The target was an exo-alpha-sialidase from Actinomycetes, possibly just one domain of it. Such enzymes trim sialic acid from the ends of sugar chains.

Target sequence: MPWPGSGDPYNAVVGLDDGRRVAMHYRRGKGLYEQHSSGQAGGWTEPRLIYGTKTEACQGIHLRAFGGTVAAIADFGQYCSDGEPPMESVAAVAAGNLRSWDLNLRRSFDGWERVSAGEDGTEITFRRGSSTLVWRRSGGFSK

The binder was a nanobody, numbered sequentially rather than by an antibody scheme.

Starting sequence: QVQLQESGGGLVQPGGSLRLSCAASGTTFNFFLMGWYRQAPGKERELVASIFGNGITNYAESVEGRFTISRDNVKNTLYLQMNSLKPEDTAMYYCRDEWTGSWGQGTQVTVSS

Structure prediction before any mutation:
């Protein structure tokens, strides 16, 4: 509780190899927003709502970059601050020019724990225990 | 309705220092992502430094190691400490709230021999 001015703990930023940066922000009552920069001297995009929810953010945003592909884990629920499991488990991926985010939502699921990628980021795997979810650049999230 | 007011610019010799301030008022925003930009005559406005709500900072390569962005959440003020100033740092400097897209009016920094 010591840092009242350090901002909402649900901020995340990651850098891509080409100098772009991606930031995500949770806003209470609204949901998950994304902004990115276009490089060294480029400014930040306007905030874009990528997942709307009125529930609380749970464990914060896990944001990773893999060769120009960006993957996020974010969990939401009514009582996450009390330690209850999430009601909404979100996996999100963007690639290329970062204009479009693919989303996968699971309910009745305790949230993804890890995200990993193949060598060049064309396949992204989310895991929790024996559960997996795969995103492919060519076709998005698998069923 | 964010209002941003820059100050602290001026004329300085090469190698000198200046500290710019950006006071924010009239808003309920909480400084998730703030930036300092600059625009030299005849050039496009460029991002110089960013600071996030969690304190993470980023800098343009041309200023890294010489400039420091910081904030005071009690005073709702964003700062840019500029050390080892060079003539190419001459520009109008602007702060921006990246969430709302609001700009300040700017403060001039002139570095001349």
């Amino acid at each position: 509780m010591p840092w009242p001015g350090s901002g909402d703990p649900y901020n995340a930023v990651v850098g891509l190899d080409d100098g772009r940066r991606v930031a995500m922000h949770y806003r209470r009552g609204k949901g998950l927003y994304e902004q990115h920069s276009s490089g060294q001297a480029g400014g930040w995009t306007e905030p874009r709502l990528i997942y709307g929810t009125k529930t609380e953010a749970c464990q914060g945003i896990h944001l990773r970059a893999f060769g120009g592909t960006v993957a996020a884990i974010a969990d939401f629920g009514q009582y996450c601050s009390d330690g209850e499991p999430p009601m909404e488990s979100v996996a999100a991926v963007a690639a290329g020019n970062l204009r479009s985010w693919d989303l996968n939502l699971r309910r009745s699921f305790d949230g993804w724990e890890r995200v990993s990628a193949g060598e060049d980021g064309t396949e992204i795997t989310f895991r929790r225990g024996s559960s997996t979810l795969v995103w492919r650049r060519s076709g998005g999230f698998s069923k | 309705q964010v209002q941003l007011q820059e100050s602290g610019g001026g004329l300085v010799q090469p190698g000198g220092s200046l500290r710019l301030s950006c006071a924010a008022s009239g808003t309920t925003f909480n400084f998730f992502l703030m930036g300092w930009y600059r625009q030299a005559p005849g050039k496009e406005r460029e991002l110089v430094a960013s600071i996030f709500g969690n304190g993470i900072t980023n800098y343009a390569e041309s200023v890294e190691g010489r400039f420091t962005i910081s904030r005071d959440n009690v005073k709702n003020t964003l700062y840019l400490q500029m050390n080892s100033l060079k003539p190419e740092d001459t520009a109008m400097y602007y702060c921006r709230d990246e969430w709302t897209g609001s700009w300040g009016q700017g403060t001039q920094v002139t570095v001349s021999s």

The target's site combined strands bearing N11, V13, R21, A23, H25, R27, Y33 and Q35 with loops at S6 to D8 and A41 to P47. Initially, the binder's CDR1 met the target's H25, R27 and W44, CDR2 covered V13, R21, A23 and W44, and CDR3 reached R27, Y33, Q35, W44 and P47. Framework residues lay along the target's A41 to G43.

All structures and outcomes here were computed, and none was checked experimentally. Each step added mutations to the baseline, the best design up to that point.

## Step 1: F32Y and G53R

Should the binder carry F32Y and G53R, its affinity was predicted to fall. F32 in CDR1 had rested against the target's H25 and R27, while G53 in CDR2 grazed G5, S6 and N11. The variant could not be placed reliably. Either the added hydroxyl or the long arginine may have crowded the interface.

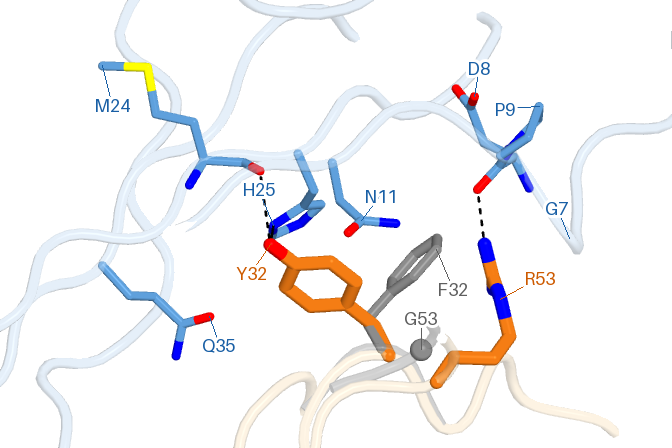
F32Y and G53R near the target's N11 and H25, with old side chains gray, new ones orange and target residues blue. These views use one predicted model apiece and draw its polar contacts as dashes; a bond that most other predictions lack is treated as absent in the text.

## Step 2: F32W and N54D

If tested, F32W with N54D was expected to come out behind the baseline. Tryptophan enlarged the ring beside the target's H25, and aspartate put a charge where CDR2 had brushed the target's N11. No dependable binding arrangement emerged, and their effects could not be separated.

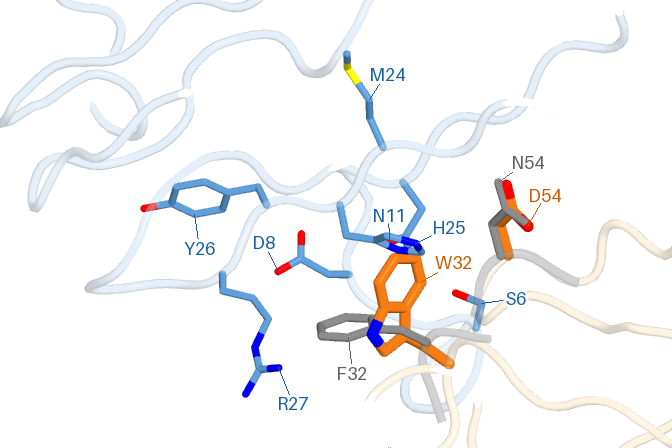
F32W and N54D laid onto the earlier pose, near the target's N11, H25 and R27.

## Step 3: F52W

Variant F52W had lower predicted affinity than the baseline. F52 in CDR2 had nestled among the target's V13, A23 and W44, a hydrophobic patch. With tryptophan the docking became uncertain, suggesting that the larger ring did not fit.

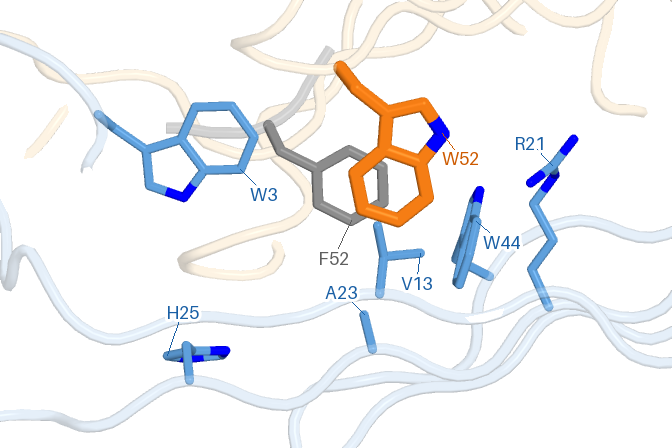
F52W with the target's V13, A23 and W44.

## Step 4: F32Q

F32Q was evaluated for its effect on binding, and the prediction was unfavorable. No convincing complex was found. A flexible, polar glutamine probably could not replace the flat ring lying against the target's H25 and R27.

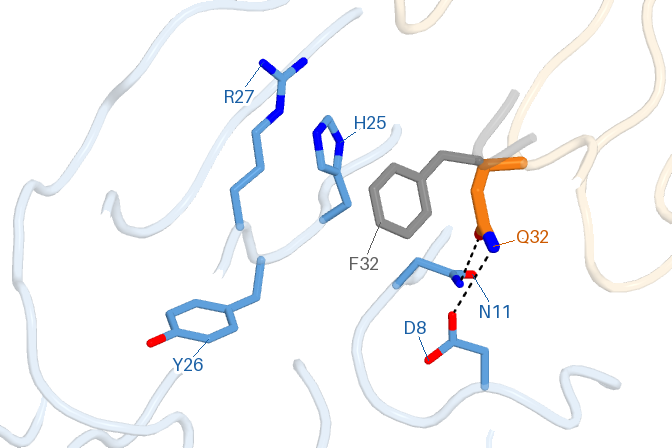
F32Q with the target's N11, H25 and R27.

## Step 5: W99F and G101Q

With W99F and G101Q in CDR3, affinity was predicted to rise. F99 kept the tryptophan's contacts with the target's R27, Y33 and P47 and added H25. Q101 reached the target's E46 and P47, where glycine had made no lasting contact.

The binder also shifted: its A24 and R71 met the target's W3, F52 reached R21, and F32 left R27. The smaller ring, the longer reach or both may have helped. The pair entered the baseline.

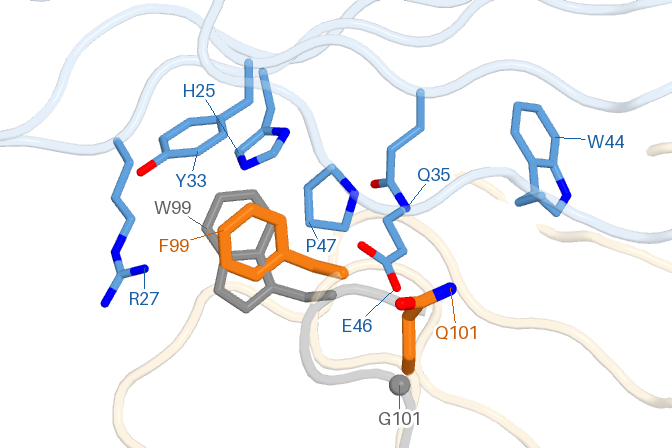
W99F and G101Q with the target's H25, R27, Y33, E46 and P47.

## Step 6: N30K

If tested, N30K was expected to finish far behind the baseline. N30 in CDR1 had leaned on the target's P4, and lysine left the binder without a trustworthy placement. Its length or positive charge may have been unwelcome there.

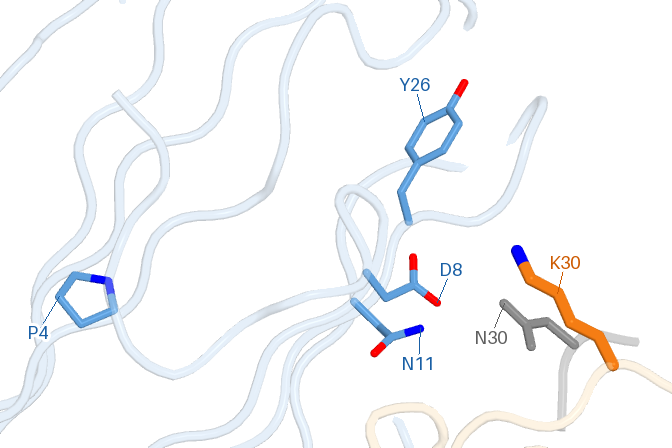
N30K with the target's P4, D8 and N11.

## Step 7: F29W and M34Y

The variant with F29W and M34Y in CDR1 had predicted affinity similar to the baseline's. Position 29 lost its contact with the target's R27, while Y34 sat against the target's W3, which methionine had only skimmed. The binder's N30 and F52 also let go of P4 and R21, respectively. Gains and losses perhaps cancelled, and neither mutation was kept.

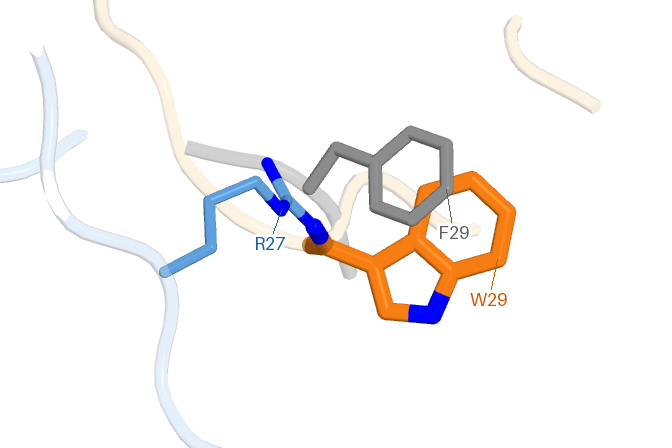
F29W with the target's R27.

## Step 8: G53S

G53S was assessed for binding, and the computed verdict was favorable. Like glycine, serine only grazed the target's P4, G5 and S6, but it also approached N11, while the binder's F52 lost contact with R21. These light contacts hardly explained the gain, though a small hydroxyl plausibly suited the polar surroundings. S53 was retained.

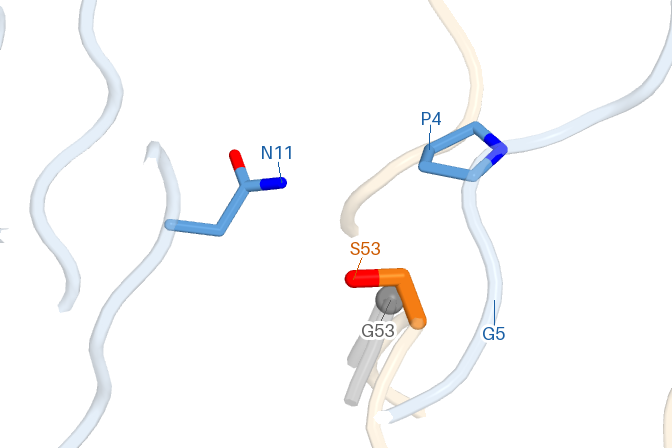
G53S with the target's P4, G5 and N11.

## Step 9: N30D and N58H

Should the binder carry N30D and N58H, its affinity was expected to rise. Position 30 traded a faint contact with the target's P4 for faint ones with N11 and H25. In CDR2, H58 still lay against the target's R21 but lost asparagine's hydrogen bond to it. The contacts did not show which mutation helped, and both were carried forward.

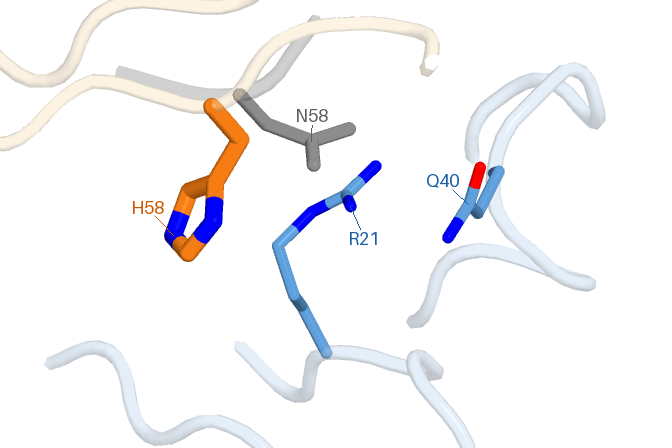
N58H with the target's R21 and Q40.

## Step 10: F29I and F99Y

F29I with F99Y was predicted to come out far behind the baseline. Position 29 exchanged a slight touch on the target's R27 for one on P4. Y99 hydrogen-bonded to the target's R27 but lost Y33, and the binder's Q101 lost P47. The new bond may have come at the cost of packing, although F29I could also have been responsible.

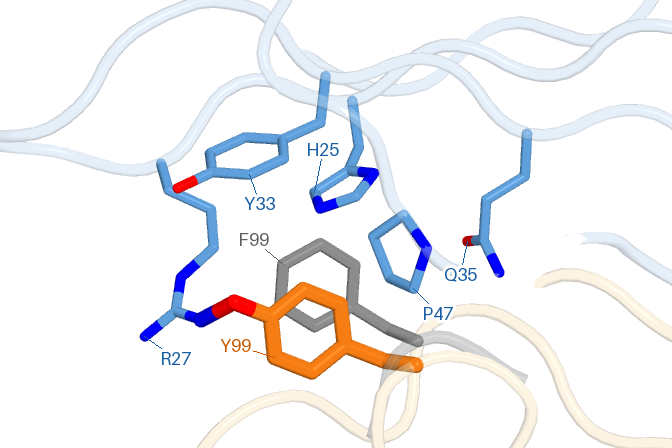
F99Y with the target's H25, R27, Y33 and P47.

## Step 11: F52K and S53G

For F52K with S53G, modelled affinity was much lower than the baseline's, and the binding arrangement was unresolved. Lysine brought a charge to the target's hydrophobic V13, A23 and W44, while glycine removed the serine near N11. Earlier baselines had docked with glycine there, so lysine seemed the likelier cause.

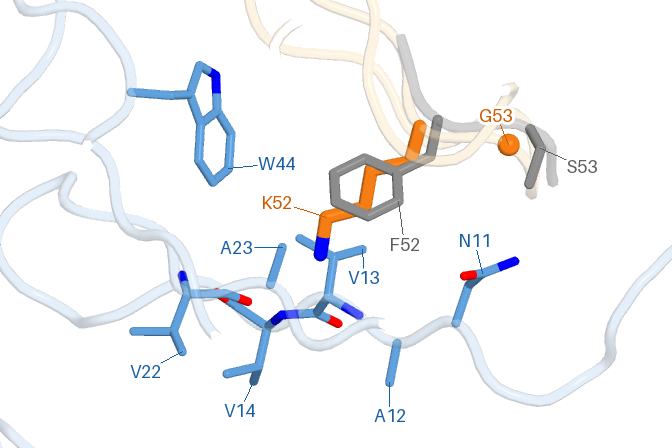
F52K and S53G laid onto the earlier pose, near the target's N11, V13, A23 and W44.

## Step 12: F29I and L33E

F29I and L33E were evaluated together, and the prediction was strongly unfavorable, with no credible docking. L33 in CDR1 had pressed against the target's W44, where a carboxylate would probably be costly to bury. However, F29I, replacing a ring that brushed the target's R27, had also featured in step 10's large drop, so blame remained uncertain.

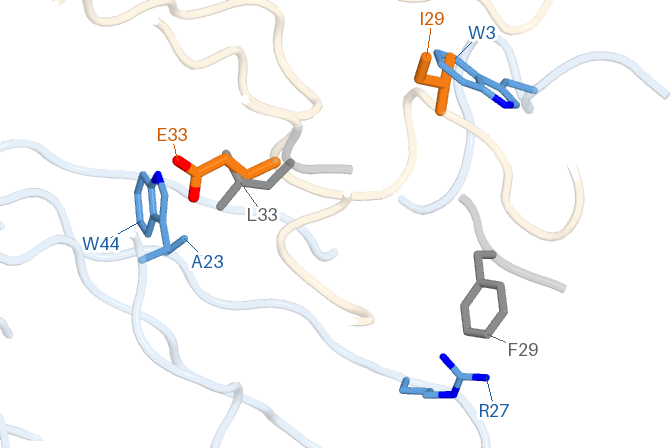
L33E and F29I laid onto the earlier pose, near the target's R27 and W44.

## Step 13: E98I

With E98I, affinity was predicted to fall sharply. E98 in CDR3 had lain along the target's W44 and hydrogen-bonded through its backbone to Q35. Isoleucine has the same backbone atoms, yet the variant could not be reliably positioned. Its branched side chain may have distorted the loop, or the charge may have mattered.

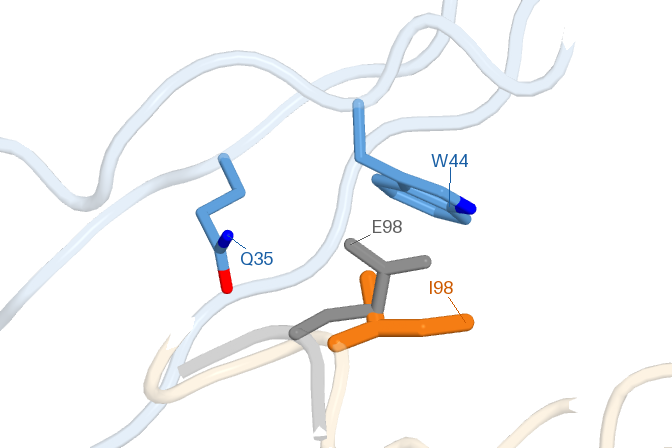
E98I with the target's Q35 and W44.

## Step 14: F32N

If tested, F32N was expected to trail the baseline by a wide margin. F32 by then rested on the target's N11 and H25, whereas asparagine held no stable contact. The binder moved, and its A24, F31 and M34 came away from the target's W3. Alongside F32Q, this suggested that the ring helped seat the binder.

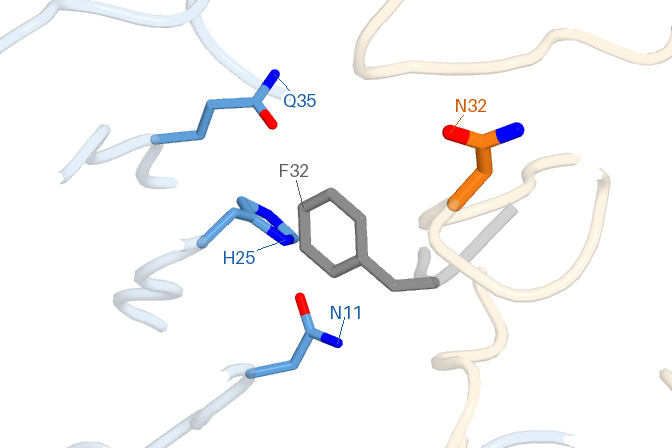
F32N with the target's N11, H25 and Q35.

## Step 15: S50Y

Variant S50Y showed lower computed affinity than the baseline. S50 in CDR2 had hydrogen-bonded to the target's W44. Tyrosine gave up that bond, lay against W44 and R21, and hydrogen-bonded to R21. Meanwhile, the binder's A24, F31 and M34 lost the target's W3, so the bulky ring may have bought local contacts at the expense of distant ones.

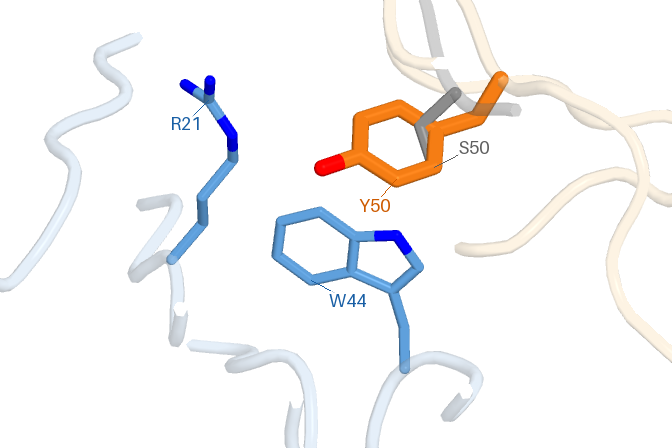
S50Y with the target's R21 and W44.

## Step 16: S50D

S50D was assessed, and its predicted effect on binding was favorable. Aspartate preserved the hydrogen bond to the target's W44 and added a salt bridge with R21. The binder's Q101 also gained a hydrogen bond to the W44 backbone.

These gains apparently outweighed the loss of the binder's L47 contact with G42 and its hydrogen bonds from N73 and N76 to the target's N-terminus. A short acid seemed well suited to bridging arginine and tryptophan, and D50 joined the baseline.

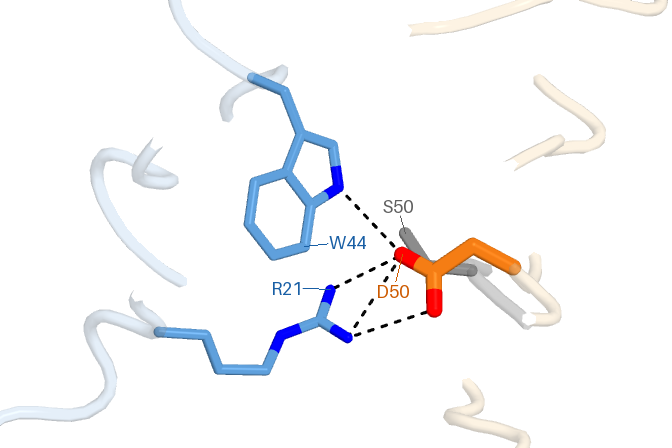
S50D with the target's R21 and W44.

## Step 17: I56K

Should the binder carry I56K, its affinity was predicted to hold steady. This CDR2 position still touched the target's V13, perhaps through lysine's hydrocarbon stem. Additional contacts with the target's W3, S6 and A41 brought no clear benefit, and I56 stayed.

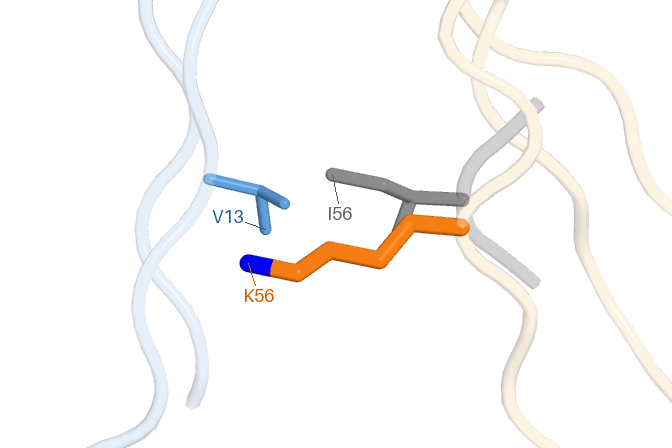
I56K with the target's V13.

## Step 18: D50E and Q101Y

D50E with Q101Y was expected to land far behind the baseline, and no reliable complex was obtained. Glutamate lengthened the acid between the target's R21 and W44. Tyrosine removed the amide that had hydrogen-bonded to the target's W44 and T45 backbone beside E46. Either could have upset these distance-sensitive interactions.

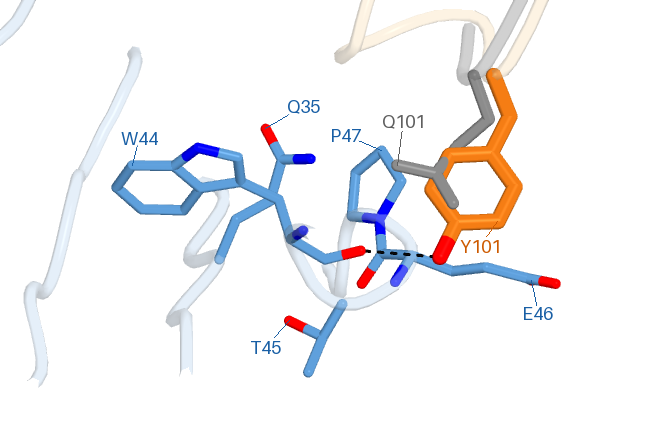
Q101Y with the target's W44, T45, E46 and P47.

## What the predictions favored

The best design came from step 16 and carried N30D, S50D, G53S, N58H, W99F and G101Q. Its predicted binding was far better than the starting design's, with a confidently modelled interface.

Final sequence: QVQLQESGGGLVQPGGSLRLSCAASGTTFDFFLMGWYRQAPGKERELVADIFSNGITHYAESVEGRFTISRDNVKNTLYLQMNSLKPEDTAMYYCRDEFTQSWGQGTQVTVSS

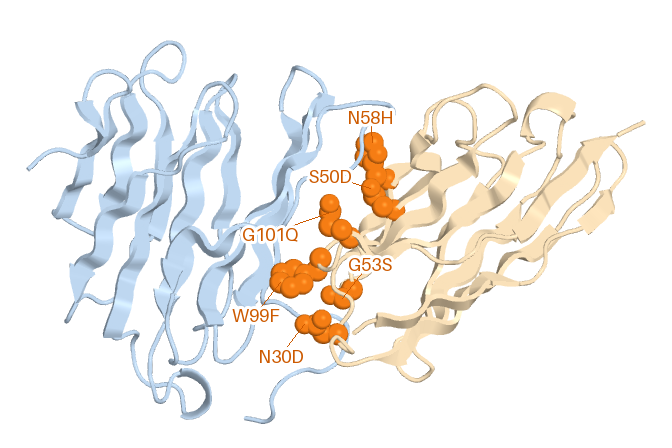
The final complex, with the target pale blue, the binder pale orange and side chains differing from the start as orange spheres.

The predictions favored a hydrophobic core built on phenylalanines: the binder's F32 against the target's N11 and H25, F52 against V13, A23 and W44, and F99 against H25, R27, Y33 and P47. The binder's L33 and E98 also flanked the target's W44, while position 56 accepted isoleucine or lysine beside V13.

Around that core, they favored compact polar groups. In the final model, the binder's D50 linked the target's R21 and W44, S53 hydrogen-bonded to N11, D30 to H25, and Q101 to the W44 and T45 backbone, with H58 against R21. Of these substitutions, only S50D and G53S were tried alone.

The predictions argued against polar amides at binder position 32, tryptophan at 52, tyrosine at 50, lysine at 30 and isoleucine at 98. Charges at 33 or 52 were also suspect, though tried only alongside other mutations. Overall, they favored a close fit and well-placed polar partners over added bulk.